User: The target is an XRE family transcriptional regulator from Comamonadaceae, possibly just one domain: MDNLKTRILGMKTEERDQLASSAGTTRGLLNQIAFGGKQIELGLADCFVALLPGLTLDGIPLTERARRQAKVRASAKRRRPAVAEAEQGV

The starting binder is a nanobody: QVQLQESGGGLVQAGGSLRLSCAVSGSISSFVRLDWYRQAPGKQRELVASLMVLLPPYYADSVKGRFTITRDNAKNTVYLQMNSLKPEDTAVYYCHALRPDKDLQGEFIGYWGQGTQVTVSS

Backbone model:
Amino acid sequence: MDNLKTRILGMKTEERDQLASSAGTTRGLLNQIAFGGKQIELGLADCFVALLPGLTLDGIPLTERARRQAKVRASAKRRRPAVAEAEQGV
Amino acid sequence: QVQLQESGGGLVQAGGSLRLSCAVSGSISSFVRLDWYRQAPGKQRELVASLMVLLPPYYADSVKGRFTITRDNAKNTVYLQMNSLKPEDTAVYYCHALRPDKDLQGEFIGYWGQGTQVTVSS
């Protein structure tokens, strides 16, 4: 599994700009993640997981709050099917 | 309303090739991600190949060097060229597209095709 830092480090400038734009963030924040150890919240992390194939939340530097939120969400999913991927119900 | 229609599946001998097509009922240049997934009997659906604007294509390790994802913006079609096919590649293959728009939960809106069967015989 790749992690977000290594994915960003492997990108050219134009690719980082595209990722930032698609995720609704800035290249400056991507640099803080890759070089500065920046931790991010669950909303932005979910955007990166959706945009970058093969990436999971385990590969993202989450804040303490985001880690707790992810744990709660994972517990809730055991009670019903996942909706966003629609791999079963489309 | 977006519709995806896969075609090109079928029966092929191991070592053979197939090209899958996915016709999109809108402009494919408006999507942030275009993917092929597959699901073998009794297994979970898995990502096979993915295409984003300005990024190199992504491939699952099991298909690297054998499969190639491309798109034709003029025809609004995504392709999966599958070479050196193995029996392990037998699955229903699904086209998937992700729009930049987000739903009320903040998740990107995705669309799936109906799937096309690929069967690789020994």

How does it sit?

Expert: In the binder's CDR1, Val32 rests on target Leu51, while Arg33 hydrogen-bonds to the backbone of target Ala50 and touches Pro53. From CDR2, Met52 meets target Leu51, Leu54 meets Gln18, and Leu55 meets Met11 and Glu15. Phe108 in CDR3 covers target Cys47, Ala50 and Leu51. Binder Leu47, Ser50 and Tyr58 gather around target Pro53, and binder Arg45 reaches Glu87. Numbering is sequential along each chain, not an antibody scheme.

All structures and outcomes here are computed rather than measured, with each effect drawn from comparing predicted interfaces.

User: Binder Leu55 lies against target Met11 and Glu15, and Phe108 against Cys47, Ala50 and Leu51. After L55F/F108L, is predicted binding stronger or weaker?

Expert: Far weaker, it seems. The design has no reliable pose, so there are no contacts to explain the result or single out either substitution. The starting design remains the parent sequence.

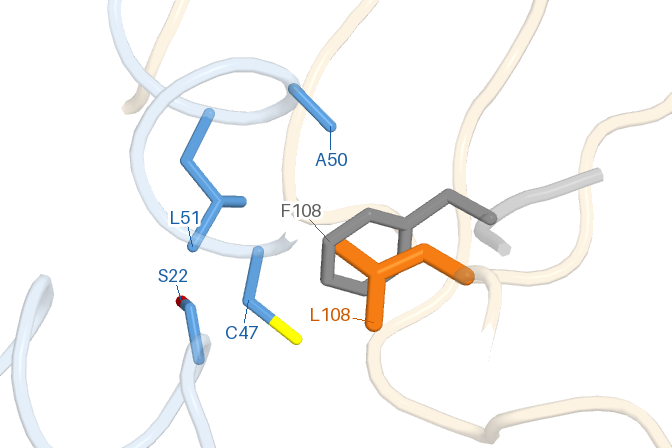
F108L near target Cys47, Ala50 and Leu51, with the old side chain gray, the new one orange and target residues blue. Each close-up shows one of several predicted models, with close polar atoms joined by dashes; the discussion ignores those that don't recur across predictions.

User: Binder Pro100 makes no steady contact, and Phe108 covers target Cys47, Ala50 and Leu51. Does predicted binding go down with P100R/F108I?

Expert: No, it goes up, and this becomes the parent sequence. Arg100 hydrogen-bonds to the backbone of target Ser22 and Ala23, while Ile108 keeps the same hydrophobic partners. The pose shifts: binder Met52 gains target Gln18, and Arg33 loses Pro53. Arginine's reach plausibly adds an anchor, though either substitution could contribute.

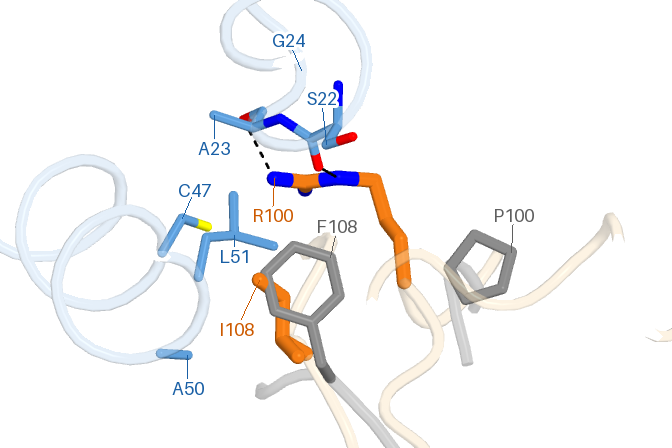
P100R/F108I with target Ser22, Ala23, Cys47, Ala50 and Leu51.

User: Binder Leu54 touches target Glu14 and Gln18, Leu55 touches Met11 and Glu15, and both backbones hydrogen-bond to Gln18. Is L54A/L55F an improvement?

Expert: Yes, a predicted improvement, and both substitutions carry forward. Ala54 still meets target Glu14 and Gln18, and Phe55 spans Met11, Glu15 and Gln18, without those backbone bonds. Binder Val53 gains target Gln18, and Arg33 gains a bond to the Leu51 backbone. A broad ring beside a small neighbor may fit this helix better.

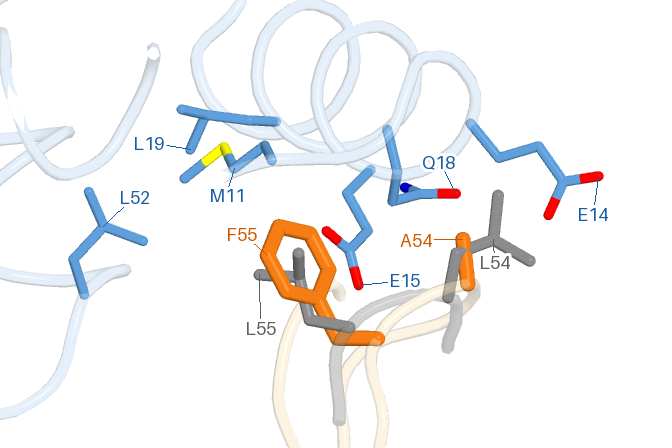
L54A/L55F with target Met11, Glu14, Glu15 and Gln18.

User: Binder Arg100 rests on target Ser22 and Ala23, bonding to the latter's backbone. After R100Q, is binding expected to be tighter or looser?

Expert: Looser, it seems, so Arg100 stays. Gln100 only grazes target Ser21 through Gly24, and the hydrogen bond is gone. Shorter and uncharged, glutamine probably engages the backbone carbonyls at this helix end less well.

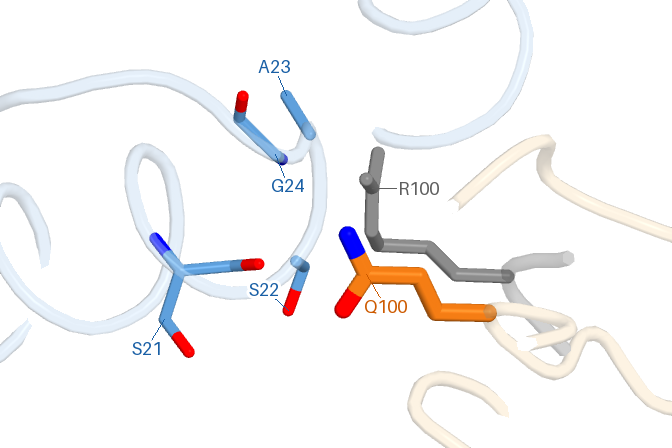
R100Q beside target Ser21, Ser22, Ala23 and Gly24.

User: Binder Ala54 touches target Glu14 and Gln18. Ile108 contacts Cys47, Ala50 and Leu51 and shares a backbone hydrogen bond with Ala84. Does A54G/I108T lower predicted binding?

Expert: Yes, sharply, and the design is dropped. No dependable pose emerges. Glycine may loosen CDR2, and threonine brings a hydroxyl to a nonpolar patch, but the two effects cannot be separated.

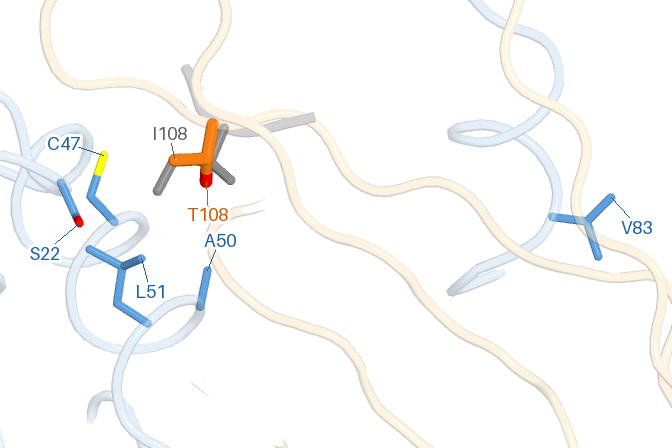
I108T near target Cys47, Ala50 and Leu51.

User: With binder Ile108 on that same patch, does I108D alone improve on the parent sequence?

Expert: No, it is predicted to be a large step backward, with no settled pose. Burying a carboxylate against target Cys47, Ala50 and Leu51 would mean shedding its water for little return. This single substitution suggests that the position needs nonpolar character.

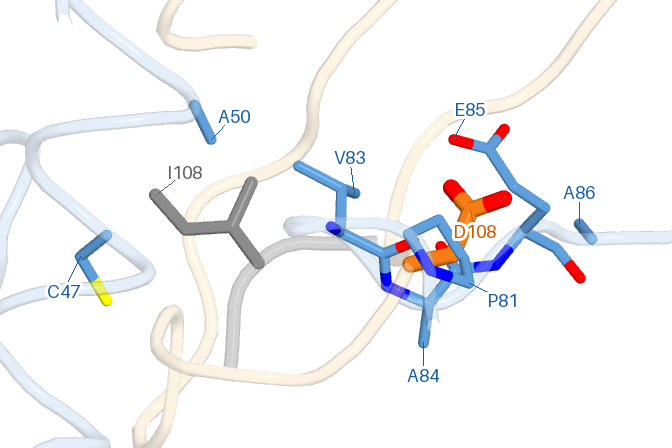
I108D laid onto the earlier pose, near target Cys47, Ala50 and Val83.

User: Binder Val32 touches target Ser22 and Leu51, and Ile108 still covers Cys47, Ala50 and Leu51. Does V32L/I108A strengthen or weaken modelled binding?

Expert: It apparently weakens it greatly, leaving no trustworthy pose, so the parent sequence stands. Alanine may leave the patch underfilled, or leucine may crowd its neighbors.

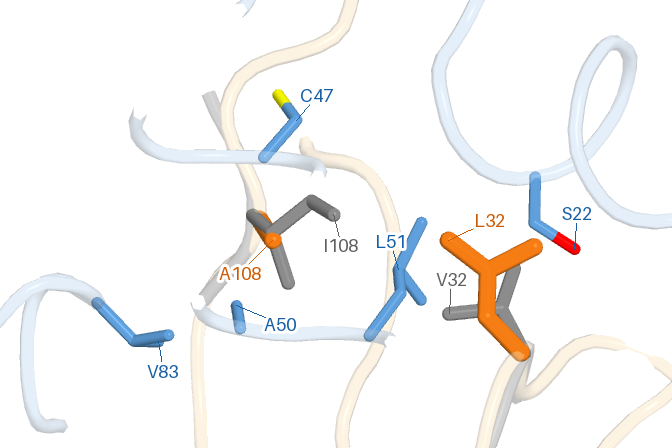
V32L/I108A laid onto the earlier pose, with target Ser22, Cys47 and Leu51.

User: Binder Arg33 hydrogen-bonds to the backbone of target Ala50 and Leu51 and leans on Leu51. Does predicted binding fall with R33K?

Expert: No, it rises, and Lys33 joins the parent sequence. It keeps the bond to target Ala50 and the packing on Leu51 but loses the other bond. Binder Val32 also lets go of target Leu51, and Arg100 stops packing on Ala23. These losses do not explain the gain; perhaps the slimmer cation fits more easily.

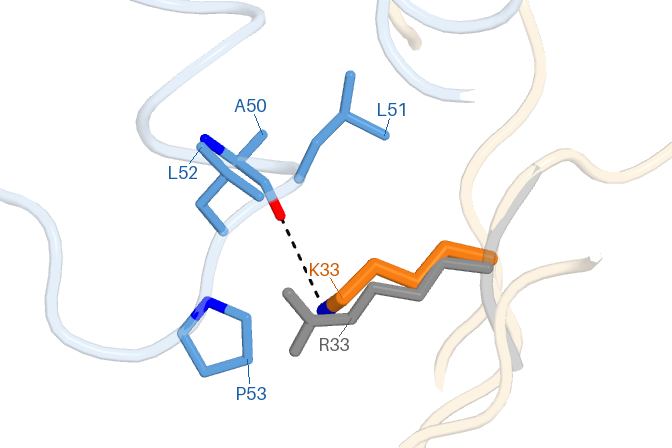
R33K with target Ala50, Leu51 and Pro53.

User: Binder Gly106 has no steady target contact. Is G106H an improvement?

Expert: No, it is predicted to be on par, so Gly106 stays. His106 merely brushes target Cys47, and binder Lys33 loses its bond to Ala50. The position seems to have room for a ring without profiting from one.

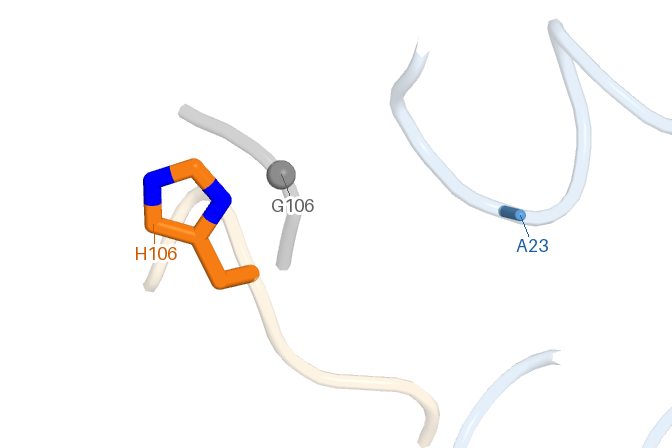
G106H near target Ala23.

User: Binder Phe55 spans target Met11, Glu15 and Gln18. After F55M, is the expected grip firmer or weaker?

Expert: Weaker, it seems, so Phe55 is retained. Met55 keeps target Met11 and Glu15 but trades Gln18 for Leu19. A flat, rigid ring probably covers this helix face better than a flexible chain.

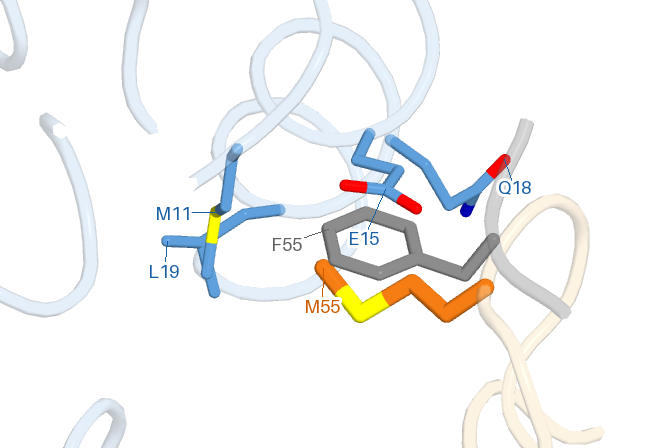
F55M with target Met11, Glu15, Gln18 and Leu19.

User: Binder Ala54 meets target Glu14 and Gln18, and Ile108 now contacts Cys47 and Leu51. Does A54H/I108L reduce predicted binding?

Expert: No, it increases it, giving a new parent sequence. His54 and Leu108 keep their predecessors' partners. Binder Lys33 gains target Pro53, while Met52 loses Leu51 and Val53 loses Gln18. Histidine may suit its polar neighbors, or leucine may fit more snugly; the contacts do not decide. Phe55 and Leu108 fared very poorly together in the starting sequence, so their value evidently depends on the surrounding residues.

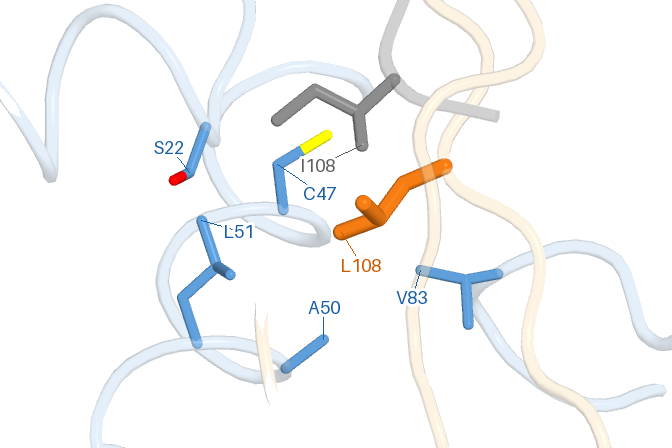
I108L near target Cys47, Ala50 and Leu51.

User: Binder Gly106 still lacks a steady partner. Does G106H improve on this parent sequence?

Expert: No, the prediction is again about even, and glycine remains. His106 now bonds to the backbone of target Ala23 and touches Gly43 and Leu44. Binder Gln105 gains a bond to the target Gly24 backbone, and Met52 regains Leu51. However, Arg100 swaps its bonds to target Ser22 and Ala23 for one to Ser21, so gains and losses may cancel.

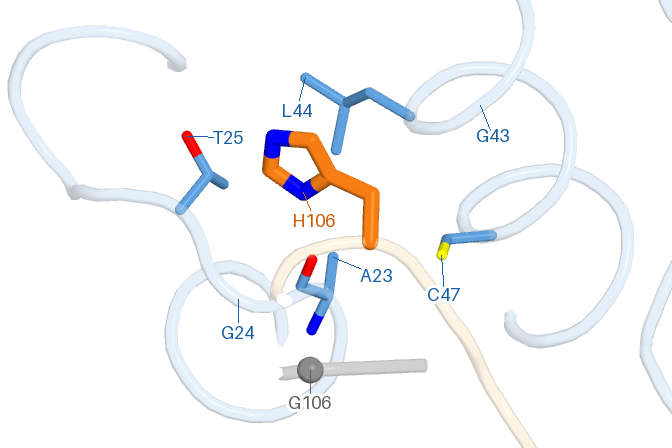
G106H with the old binder laid onto the new pose, near target Ala23, Gly43 and Leu44.

User: Binder His54 touches target Glu14 and Gln18, and Leu108 touches Cys47 and Leu51. After H54K/L108F, is predicted binding stronger or weaker?

Expert: Weaker, it seems, and neither substitution is kept. Lys54 meets only target Gln18, despite the opposite charge on Glu14. Phe108 adds target Ala50 and Val83, plus backbone bonds with Ala82 and Ala84, and other binder residues gain packing too. But binder Lys33 loses its bond to Ala50. That loss, or the lost Glu14 contact, may outweigh the extra surface.

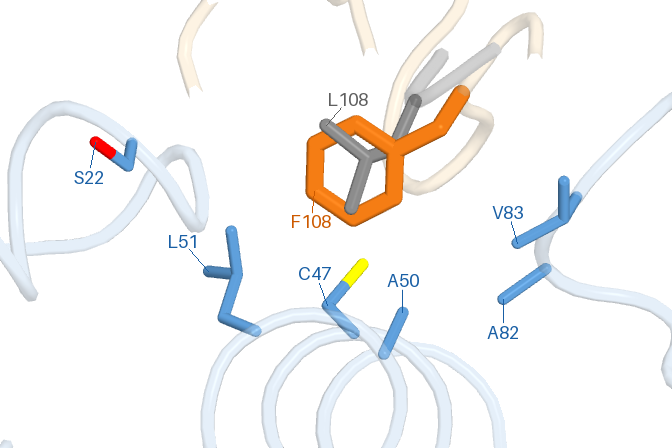
L108F with target Cys47, Ala50, Leu51, Ala82 and Val83.

User: Binder Lys33 bonds to the target Ala50 backbone and lies against Leu51 and Pro53, while Val53 only skims Gln18. Does modelled binding drop with K33I/V53T?

Expert: Yes, steeply, with no convincing pose, so the design is set aside. Isoleucine's side chain cannot donate that hydrogen bond, which is a plausible cause, although threonine may contribute.

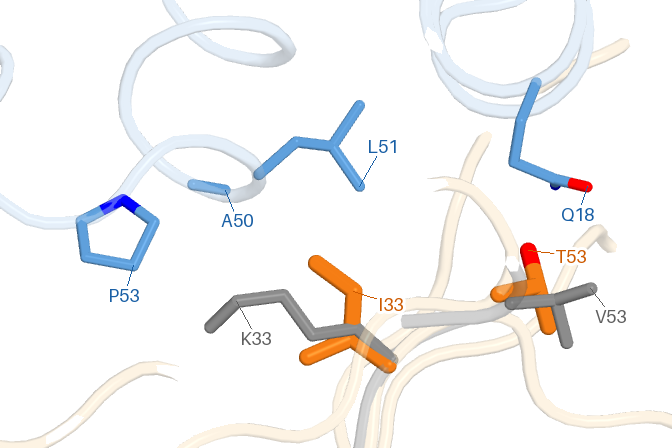
K33I/V53T laid onto the earlier pose, with target Gln18, Ala50, Leu51 and Pro53.

User: Binder Phe55 covers target Met11, Glu15 and Gln18, and Leu108 covers Cys47 and Leu51. Is F55N/L108K an improvement?

Expert: No, it is a major predicted setback, without a reliable pose. Two hydrophobic contacts become polar or charged at once, and either change could be responsible. The parent sequence holds.

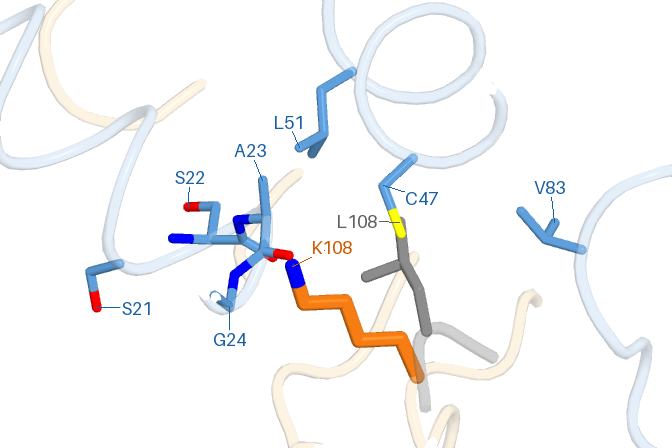
L108K laid onto the earlier pose, near target Cys47 and Leu51.

User: Binder Arg100 bonds to the backbone of target Ser22 and Ala23, and Gly110 pairs backbone to backbone with Ala84 and Ala86. Does R100P/G110A tighten or loosen predicted binding?

Expert: It appears to loosen it greatly, and the design is discarded. Ala110 preserves the pairing, but Pro100 scarcely reaches target Ser22. Binder Lys33 loses target Ala50 and Pro53, and new bonds from Gln105 to Gly24 and Leu108 to Ala84 do not compensate. Losing arginine is a likely factor, given R100Q, though alanine is not tested alone.

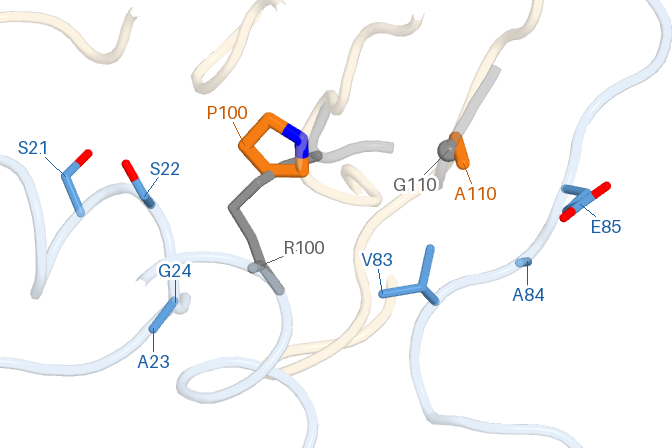
R100P/G110A with target Ser22, Ala23 and Ala84.

User: Binder Lys33 engages target Ala50, Leu51 and Pro53, and Leu108 rests on Cys47 and Leu51. Does K33G/L108M bring predicted binding down?

Expert: Yes, a long way, and no clear pose remains. Glycine removes both lysine's bond and its packing. Methionine is still hydrophobic, so position 33 is the likelier cause, but this pair cannot establish that.

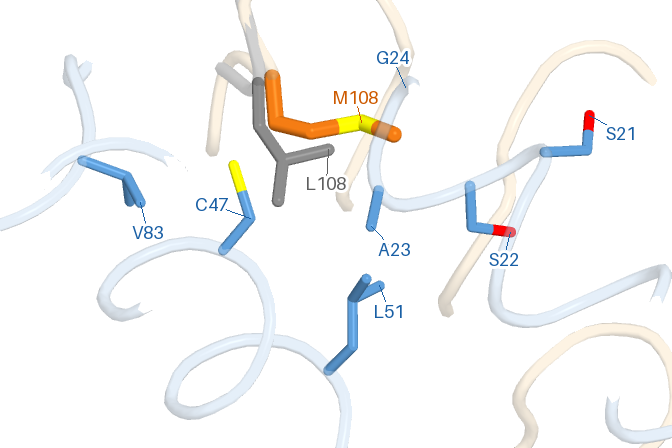
L108M laid onto the earlier pose, near target Cys47 and Leu51.

User: Which design is best overall?

Expert: The one reached with A54H/I108L, which differs from the start by R33K/L54H/L55F/P100R/F108L. Its modelled interface is confident, and it is predicted to bind far better than the starting design.

Its sequence is: QVQLQESGGGLVQAGGSLRLSCAVSGSISSFVKLDWYRQAPGKQRELVASLMVHFPPYYADSVKGRFTITRDNAKNTVYLQMNSLKPEDTAVYYCHALRRDKDLQGELIGYWGQGTQVTVSS

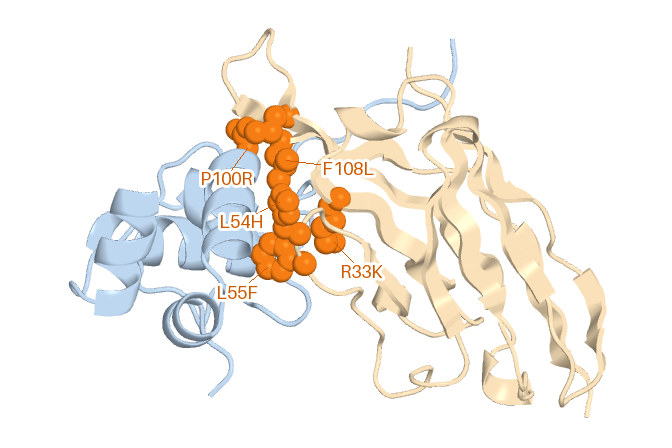
The final complex, target pale blue and binder pale orange, with side chains that differ from the start as orange spheres.

User: What does this target want from a binder?

Expert: The predictions favor a medium-sized hydrophobic side chain at binder position 108, leucine or isoleucine, on target Cys47 and Leu51, and an aromatic ring at 55 across Met11, Glu15 and Gln18. They also favor long, positively charged hydrogen-bond donors at two helix ends: lysine at 33 for the backbone of target Ala50, and arginine at 100 for that of Ser22 and Ala23. Histidine at 54 suits target Glu14 and Gln18, though its own contribution is not isolated.

In support, binder Leu47 and Tyr58 flank target Pro53, and binder Ile109 through Trp112 run along target Ala84 to Ala86. Those tail contacts deserve caution, since chain ends are often flexible.

The predictions argue against aspartate at 108, glutamine at 100 and methionine at 55. From paired substitutions, they more tentatively discourage small or polar residues at 108, asparagine at 55, proline at 100, and removing the donor at 33. Histidine at 106 brings no predicted benefit, even when it adds contacts.